# Designing a minibinder against a Ruminobacter HPt domain

The target is a histidine-containing phosphotransfer (HPt) domain-containing protein from Ruminobacter. HPt domains relay phosphoryl groups in bacterial signalling.

Target sequence: MITDIVNIKYVNEFVSIAGKGPICEGIDMFLNSVEDYLGNCMSYFNKNGFEEAGKELHKIKGAASSIGLTRVSSKAKEIELELLKERDSYALNSRIIELREDILADTKELRNFVMTLSGM

The site is a helical surface where nonpolar residues, including Tyr10, Phe14, Ile17, Pro22, Met29 and Ile67, lie among glutamates and serines. The binder is a helical protein of 63 residues.

Starting binder sequence: MDKEELLELLKEAAGSSAEISLVLFNYAVNNDDADVKRLLKRVVESPGSAEEKLKFAREEIAQ

Predicted structure:
């Protein structure tokens, strides 16, 4: 279950090398940036700017991957690819909104997991 | 490359920047040691602020 949400091996390895501090800061930076990326994505999407919306999703995909958020990164990639194929806009709008909810839930899971690790 | 060596390279390249550390570590787990060492050394040698180093690192990775 958590292995679908968080790349456990990746996070363990990073924390073992650099400690908990940098990944906790990375989570905070991700949350601060992602509201802008999602807002821009929705704005472009509602104007049929699918390429521009896709670029915002690409930013989310990369940032999520860097902190080990596997499910978020995969969903952002899926939506990005769908936007490039000019899909049903109502279905895609719904998926972007669901991505936002997953981001909030999954960052909580990641933060909880990091707190359980020894201070390696 | 062992974890002590990677840690030393990451500290040299990223300093105290969490964002640079995460970007470079992500690269390190997906690429061979020679490419990782080359990128990290180029980031160390890159002039500028943390923001400029981050941009440089991302551009090099995006190839």
């Amino acid at each position: 279950m958590i292995t679908d949400i968080v790349n456990i091996k990746y996070v363990n390895e990073f924390v073992s090398i650099a400690g908990k501090g940098p990944i906790c800061e990375g989570i905070d930076m991700f949350l601060n940036s992602v509201e802008d990326y999602l807002g821009n994505c929705m704005s472009y999407f509602n104007k049929n700017g699918f390429e521009e919306a896709g670029k915002e999703l690409h930013k989310i995909k990369g940032a999520a991957s860097s902190i080990g958020l596997t499910r978020v990164s995969s969903k952002a990639k899926e939506i990005e690819l769908e936007l490039l194929k000019e899909r049903d806009s109502y279905a895609l709008n719904s998926r972007i909104i669901e991505l936002r909810e997953d981001i909030l839930a999954d960052t909580k899971e990641l933060r909880n997991f990091v707190m359980t690790l020894s201070g390696m | 490359m062992d974890k002590e060596e990677l840690l030393e390279l990451l500290k040299e390249a990223a300093g105290s920047s969490a964002e640079i550390s995460l970007v470079l570590f992500n690269y390190a787990v997906n690429n061979d040691d020679a490419d990782v060492k080359r990128l990290l050394k180029r980031v160390v040698e890159s002039p500028g602020s943390a923001e400029e180093k981050l941009k440089f690192a991302r551009e090099e990775i995006a190839q």

All structures and binding outcomes here are computed predictions, not measurements. Each variant is built on the current lead, the best design up to that point, and compared with it. Substitutions are always in the binder.

## 1. p.Phe25Ile

There is reason to expect that p.Phe25Ile leaves binding about as strong as before. In the binder's second helix, Phe25 lies against target Tyr10, Glu13, Phe14 and Ile17. The smaller isoleucine keeps Phe14 and otherwise meets target Ala18 and Pro22.

Contacts shift elsewhere too: the binder's first helix leaves target Ile17, while binder Asn26 gains a hydrogen bond to target Tyr10. This rearrangement may compensate for the missing ring. The starting design remains the current lead.

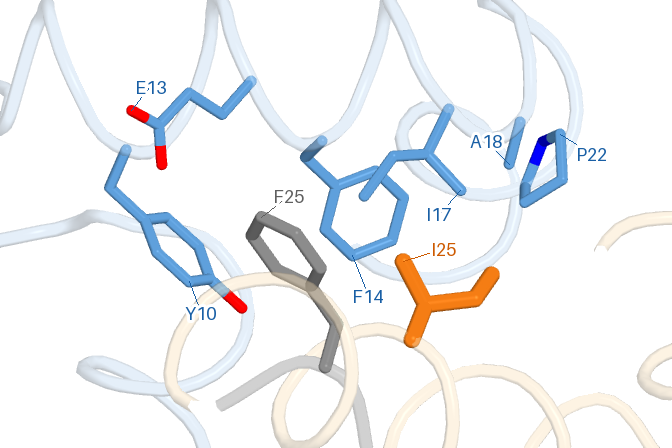
The p.Phe25Ile site with target Tyr10, Glu13, Phe14, Ile17, Ala18 and Pro22, showing the old side chain in gray, the new one in orange and target residues in blue. Each close-up shows one of several predicted models, with close polar atoms joined by dashes; the discussion ignores those that don't recur across predictions.

## 2. p.Leu7His and p.Leu22Phe

The likely consequence of p.Leu7His with p.Leu22Phe is a large loss in predicted affinity. Before the change, Leu7 in the first helix touches target Ile17, and Leu22 in the second sits among target Phe14, Ser66 and Ile67. Afterwards, the binder cannot be placed reliably on the target.

Histidine makes a nonpolar contact more polar, and phenylalanine may be too bulky for leucine's space. Either could be responsible, and neither is kept.

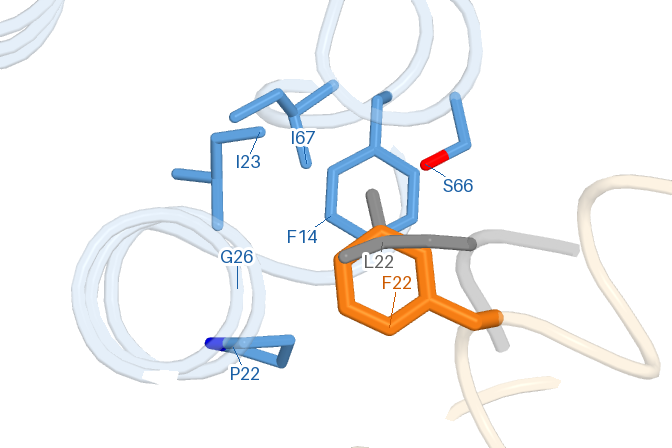
The p.Leu22Phe site with target Phe14, Pro22, Ile23, Gly26, Ser66 and Ile67.

## 3. p.Glu8Arg and p.Glu19Tyr

Were the binder to take on p.Glu8Arg and p.Glu19Tyr, the predicted result would be a large improvement in binding. Position 8, in the first helix, makes no consistent target contact as either residue. Position 19, in the second, touches target Met29 before and after, but an aromatic ring plausibly suits methionine better than a carboxylate does. The pair also removes negative charge near a site bearing glutamates. We cannot divide the credit between them.

The binder's third helix now contributes: Lys37 forms a salt bridge with target Glu13, and Leu40 meets target Ile17, which binder Lys3 and Leu7 leave. Binder Asn26 gains a hydrogen bond to target Tyr10, while binder Leu22 loses target Ser66. This variant becomes the current lead.

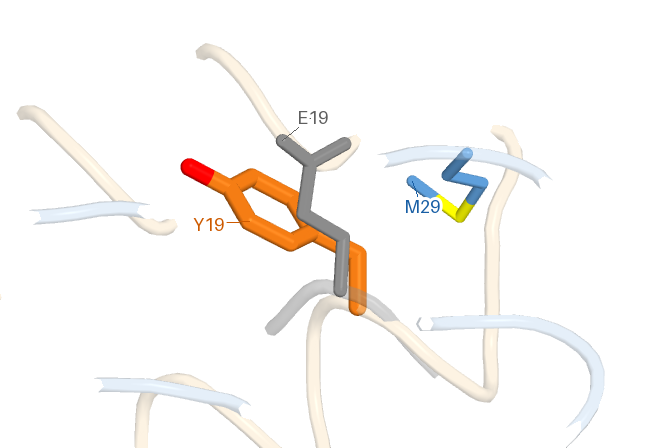
The p.Glu19Tyr site with target Met29.

## 4. p.Val29Thr

Predicted binding after p.Val29Thr is, tentatively, much reduced. Val29, in the binder's second helix, rests against target Tyr10; with threonine, no dependable bound arrangement emerges. The two side chains have nearly the same shape, but threonine exchanges a methyl for a hydroxyl, which suggests that this contact needs to be nonpolar. Valine stays.

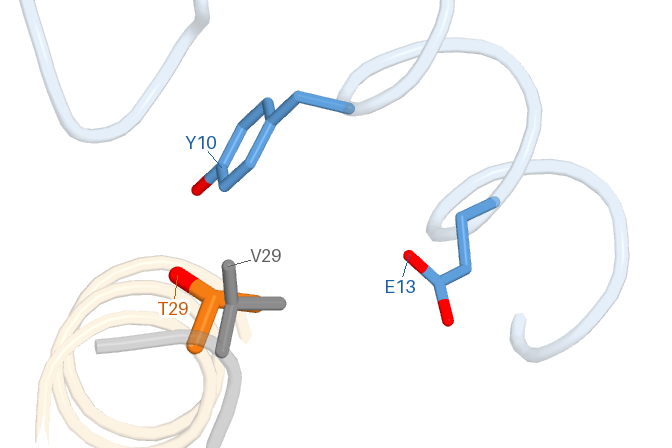
The p.Val29Thr site with target Tyr10 and Glu13.

## 5. p.Ala18Leu and p.Phe25Tyr

We can expect p.Ala18Leu with p.Phe25Tyr to weaken binding greatly. In the current lead, binder Ala18 lies against target Pro22 and Glu25, and binder Phe25 covers the patch around target Phe14. The variant's position on the target is uncertain. Both substitutions enlarge interface side chains in the second helix, so crowding is plausible, but this pair alone cannot tell us where. The current lead stands.

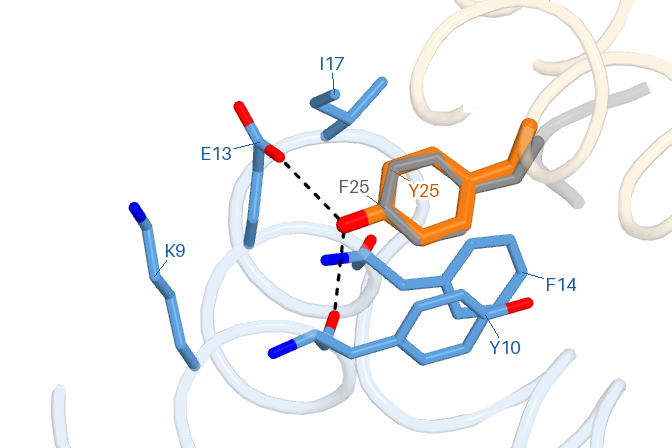
The p.Phe25Tyr site with target Lys9, Tyr10, Glu13, Phe14 and Ile17.

## 6. p.Phe25Ile

On the current lead, p.Phe25Ile probably brings a large loss in modelled affinity. The ring that spans target Tyr10, Glu13, Phe14 and Ile17 is gone, and no convincing complex is found.

The same substitution is about neutral in variant 1. Perhaps the interface that now involves the third helix is less able to rearrange around isoleucine. Tolerance in one background need not transfer to another, and Phe25 stays.

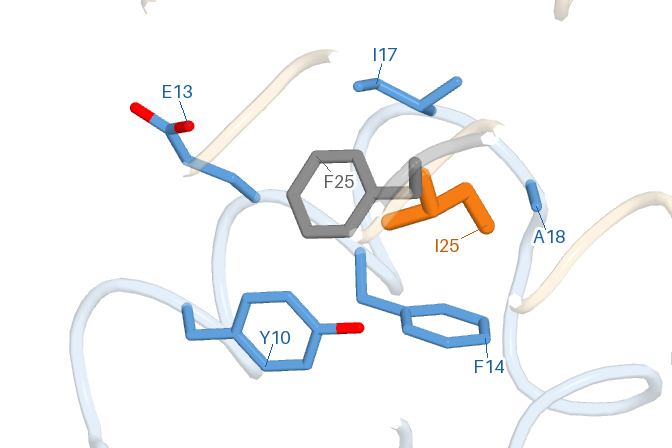
The p.Phe25Ile site with target Tyr10, Glu13, Phe14, Ile17 and Ala18.

## 7. p.Val29Leu and p.Leu40Tyr

With p.Val29Leu and p.Leu40Tyr, the binder would be expected to bind far more weakly. Binder Val29 and Leu40 ordinarily touch target Tyr10 and Ile17, respectively, but the variant has no well-defined placement. Both replacements offer nonpolar surface, yet both are larger and may overfill their spaces. Their effects cannot be separated, and neither is carried forward.

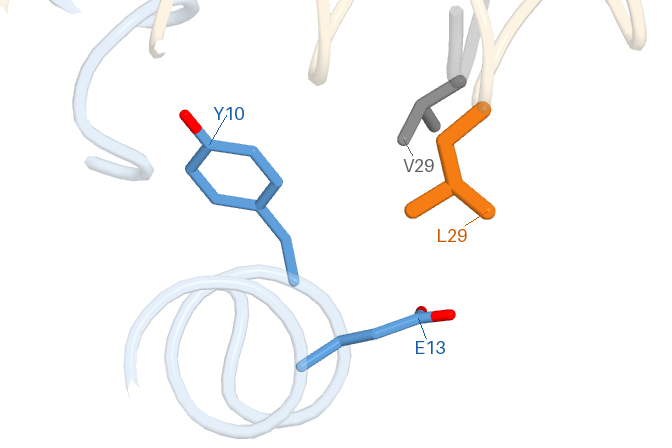
The p.Val29Leu site with target Tyr10 and Glu13.

## 8. p.Phe25Leu and p.Val44Asn

After p.Phe25Leu and p.Val44Asn, computed binding appears much reduced. The first removes the binder's ring from beside target Phe14. The second puts a polar amide in the third helix, where valine touches target Ala18. No trustworthy bound structure results. Poorer nonpolar contact at either position could explain the loss, and the current lead is unchanged.

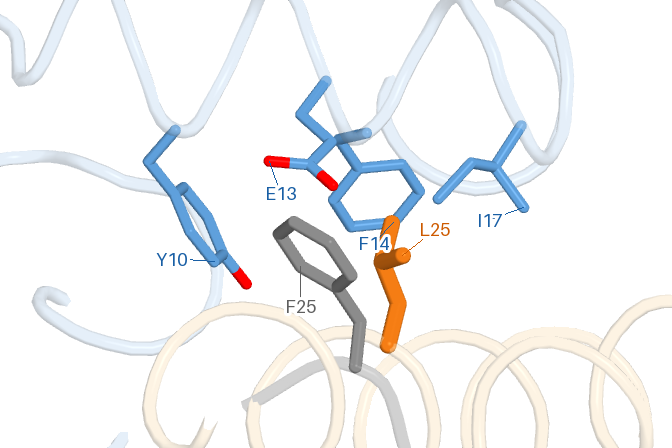
The p.Phe25Leu site with target Tyr10, Glu13, Phe14 and Ile17.

## 9. p.Leu40Glu

There is reason to expect that p.Leu40Glu makes binding much weaker. Binder Leu40 sits against target Ile17, whereas glutamate only grazes target Phe14, Ile17 and Ala18. A carboxylate is costly to strip of water, and these nonpolar neighbours offer no compensating charge. That mismatch probably accounts for the result, and leucine is retained.

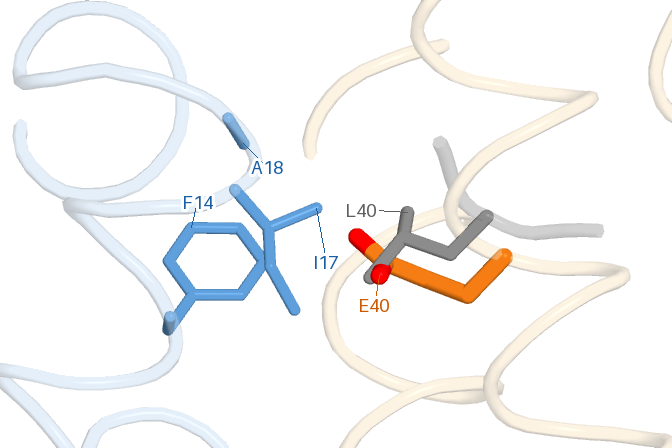
The p.Leu40Glu site with target Phe14, Ile17 and Ala18.

## 10. p.Ala18Leu

Our reading of p.Ala18Leu alone is a probable large loss in predicted affinity. Alanine's methyl fits against target Pro22 and Glu25; with leucine, the binder finds no clear seat on the target. The helices likely approach too closely here for a long side chain. This substitution would suffice to explain the outcome of variant 5, and it is dropped.

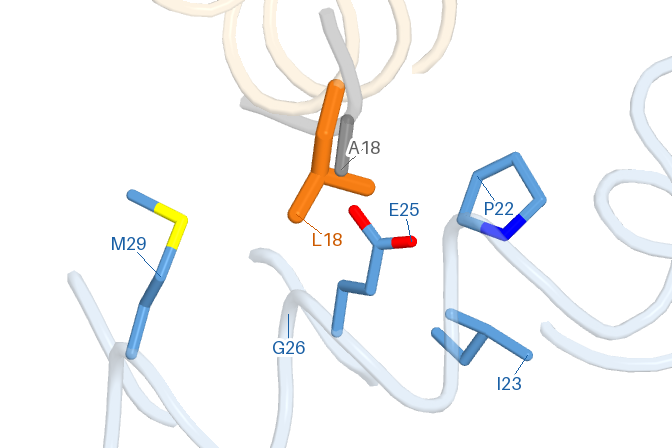
The p.Ala18Leu site with target Pro22, Ile23, Glu25, Gly26 and Met29.

## 11. p.Lys37Asn and p.Leu40Ala

Were the binder to take on p.Lys37Asn and p.Leu40Ala, we would predict a large loss of binding. Binder Lys37 lies along target Ile17 and pairs with target Glu13, but the short, neutral asparagine loses that salt bridge and only brushes Ile17. Alanine at position 40 no longer reaches the target consistently.

Binder Leu22 also trades target Ile67 for Ile23 and gains a backbone hydrogen bond to target Tyr10, while binder Asn26 loses its hydrogen bond to that tyrosine. A loosened third helix is a reasonable explanation, though neither substitution is isolated. Both are discarded.

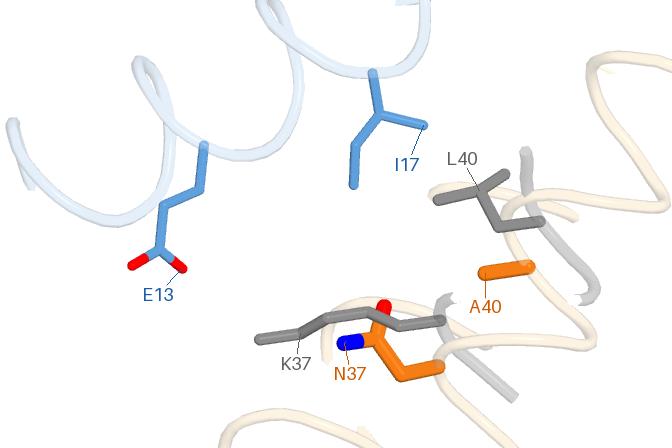
The p.Lys37Asn and p.Leu40Ala sites with target Glu13 and Ile17.

## 12. p.Phe25Lys

Modelled binding after p.Phe25Lys is, tentatively, far weaker. Lysine could in principle pair with target Glu13, but binder Phe25 also covers target Tyr10, Phe14 and Ile17, and the variant yields no credible complex. A flexible, charged chain is probably a poor replacement for a flat ring on this largely nonpolar patch. The current lead holds.

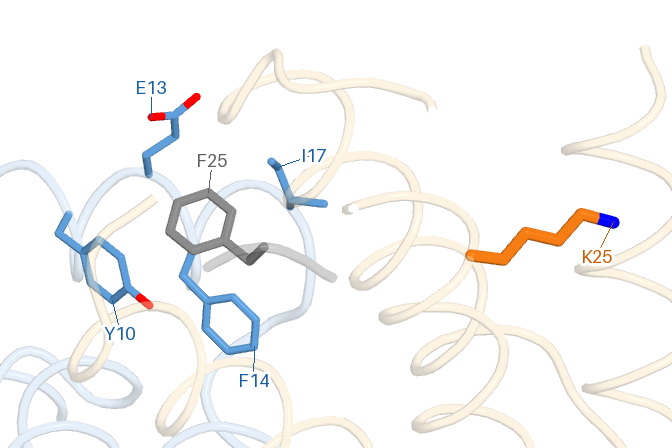
The p.Phe25Lys variant laid onto the earlier design's pose, with target Tyr10, Glu13, Phe14 and Ile17.

## 13. p.Phe25Tyr

We can expect p.Phe25Tyr alone to make binding neither appreciably stronger nor weaker. Tyrosine preserves the contacts with target Tyr10, Glu13 and Phe14, loses Ile17, and adds hydrogen bonds to Glu13 and the backbone of Tyr10. These bonds may merely offset the lost contact and the cost of taking a hydroxyl out of water.

This result further implicates p.Ala18Leu in variant 5. With no clear gain, the current lead keeps phenylalanine.

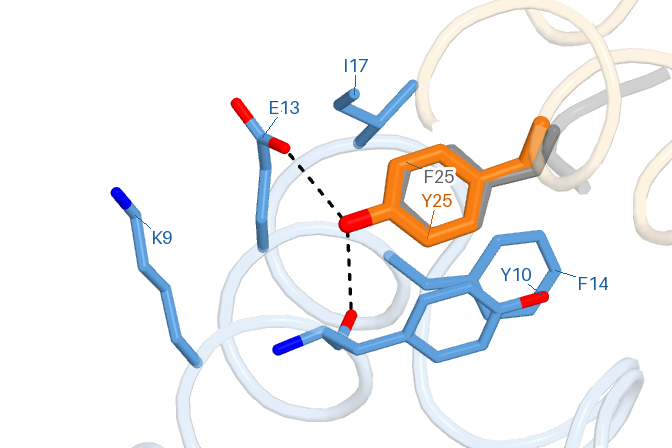
The p.Phe25Tyr site with target Lys9, Tyr10, Glu13, Phe14 and Ile17.

## 14. p.Ala18Val

For p.Ala18Val, the prediction is a probable loss in affinity, though milder than with leucine. Valine keeps alanine's contacts with target Pro22 and Glu25 and also reaches Met29. Added contact need not mean a better fit: the branched side chain may crowd this close approach, and valine favors helices less than alanine does. Ala18 stays.

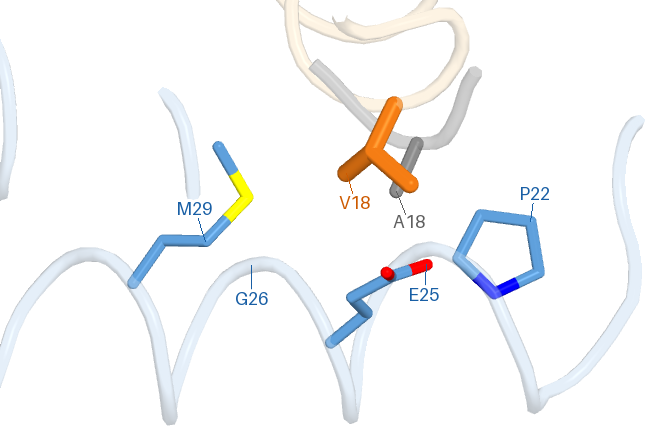
The p.Ala18Val site with target Pro22, Glu25, Gly26 and Met29.

## 15. p.Ser21Ala

With p.Ser21Ala, the binder would be expected to bind more strongly. Position 21, in the second helix, touches target Phe14 as either residue. Removing the hydroxyl leaves a methyl beside the aromatic ring, probably a better match, and alanine may also steady the helix. This variant becomes the current lead.

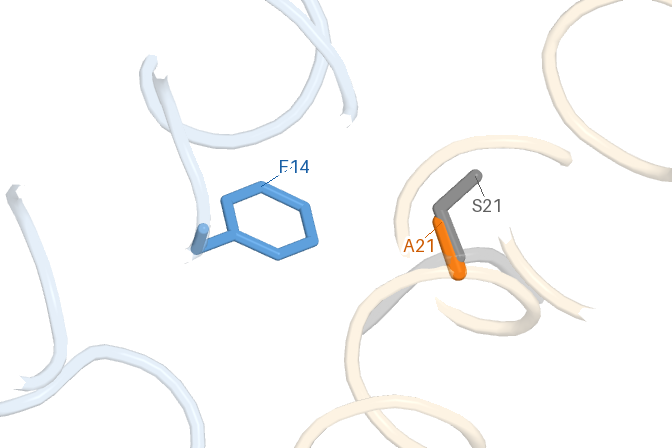
The p.Ser21Ala site with target Phe14.

## 16. p.Leu7Lys

Predicted binding after p.Leu7Lys is, tentatively, improved. Position 7, in the first helix, has had no persistent target contact since variant 3, and lysine makes none either. The contacts therefore do not explain the gain, although overall charge or a more soluble surface might contribute. The substitution is kept.

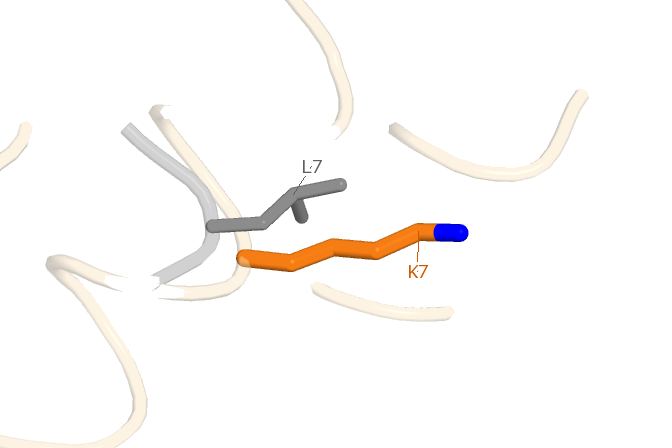
The p.Leu7Lys site, with no target residue close enough to be drawn.

## The final design

The best design overall is variant 16, which carries p.Leu7Lys, p.Glu8Arg, p.Glu19Tyr and p.Ser21Ala. It is predicted to bind far better than the starting design, and its interface is modelled with confidence.

Final binder sequence: MDKEELKRLLKEAAGSSAYIALVLFNYAVNNDDADVKRLLKRVVESPGSAEEKLKFAREEIAQ

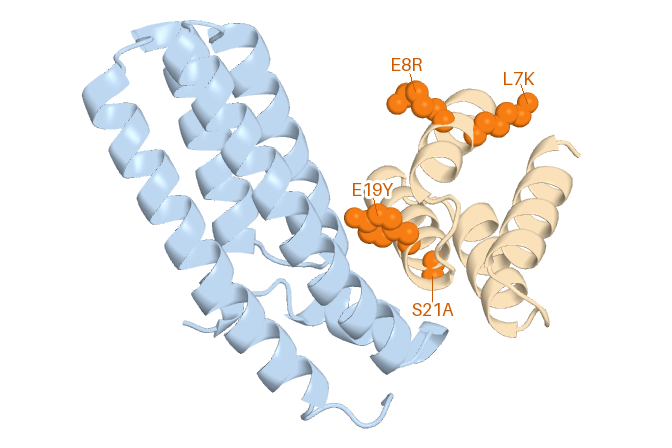
The whole final complex, with the target in pale blue, the binder in pale orange and side chains that differ from the start as orange spheres.

## What this target wants from a binder

The predictions favor a second helix that fits closely against the target's nonpolar surface. In the improved interface, binder position 25 needs an aromatic ring over target Tyr10, Glu13 and Phe14, with phenylalanine and tyrosine about equal. Alanine is preferred at position 18, against target Pro22 and Glu25, and at position 21, against target Phe14. Valine suits position 29, beside target Tyr10.

Binder Leu22 against target Phe14 and Ile67, Tyr19 against target Met29, and Asn26 hydrogen-bonded to target Tyr10 are also part of this face, although their individual contributions are untested.

From the third helix, the predictions favor leucine at position 40 against target Ile17. They are also consistent with keeping binder Lys37 paired with target Glu13 and binder Val44 against target Ala18. Away from the interface, lysine is favored at position 7, while arginine at position 8 is supported only together with Tyr19.

The changes to avoid are extra bulk at position 18, loss of the ring at 25, a hydroxyl at 21 or 29, and negative charge at 40.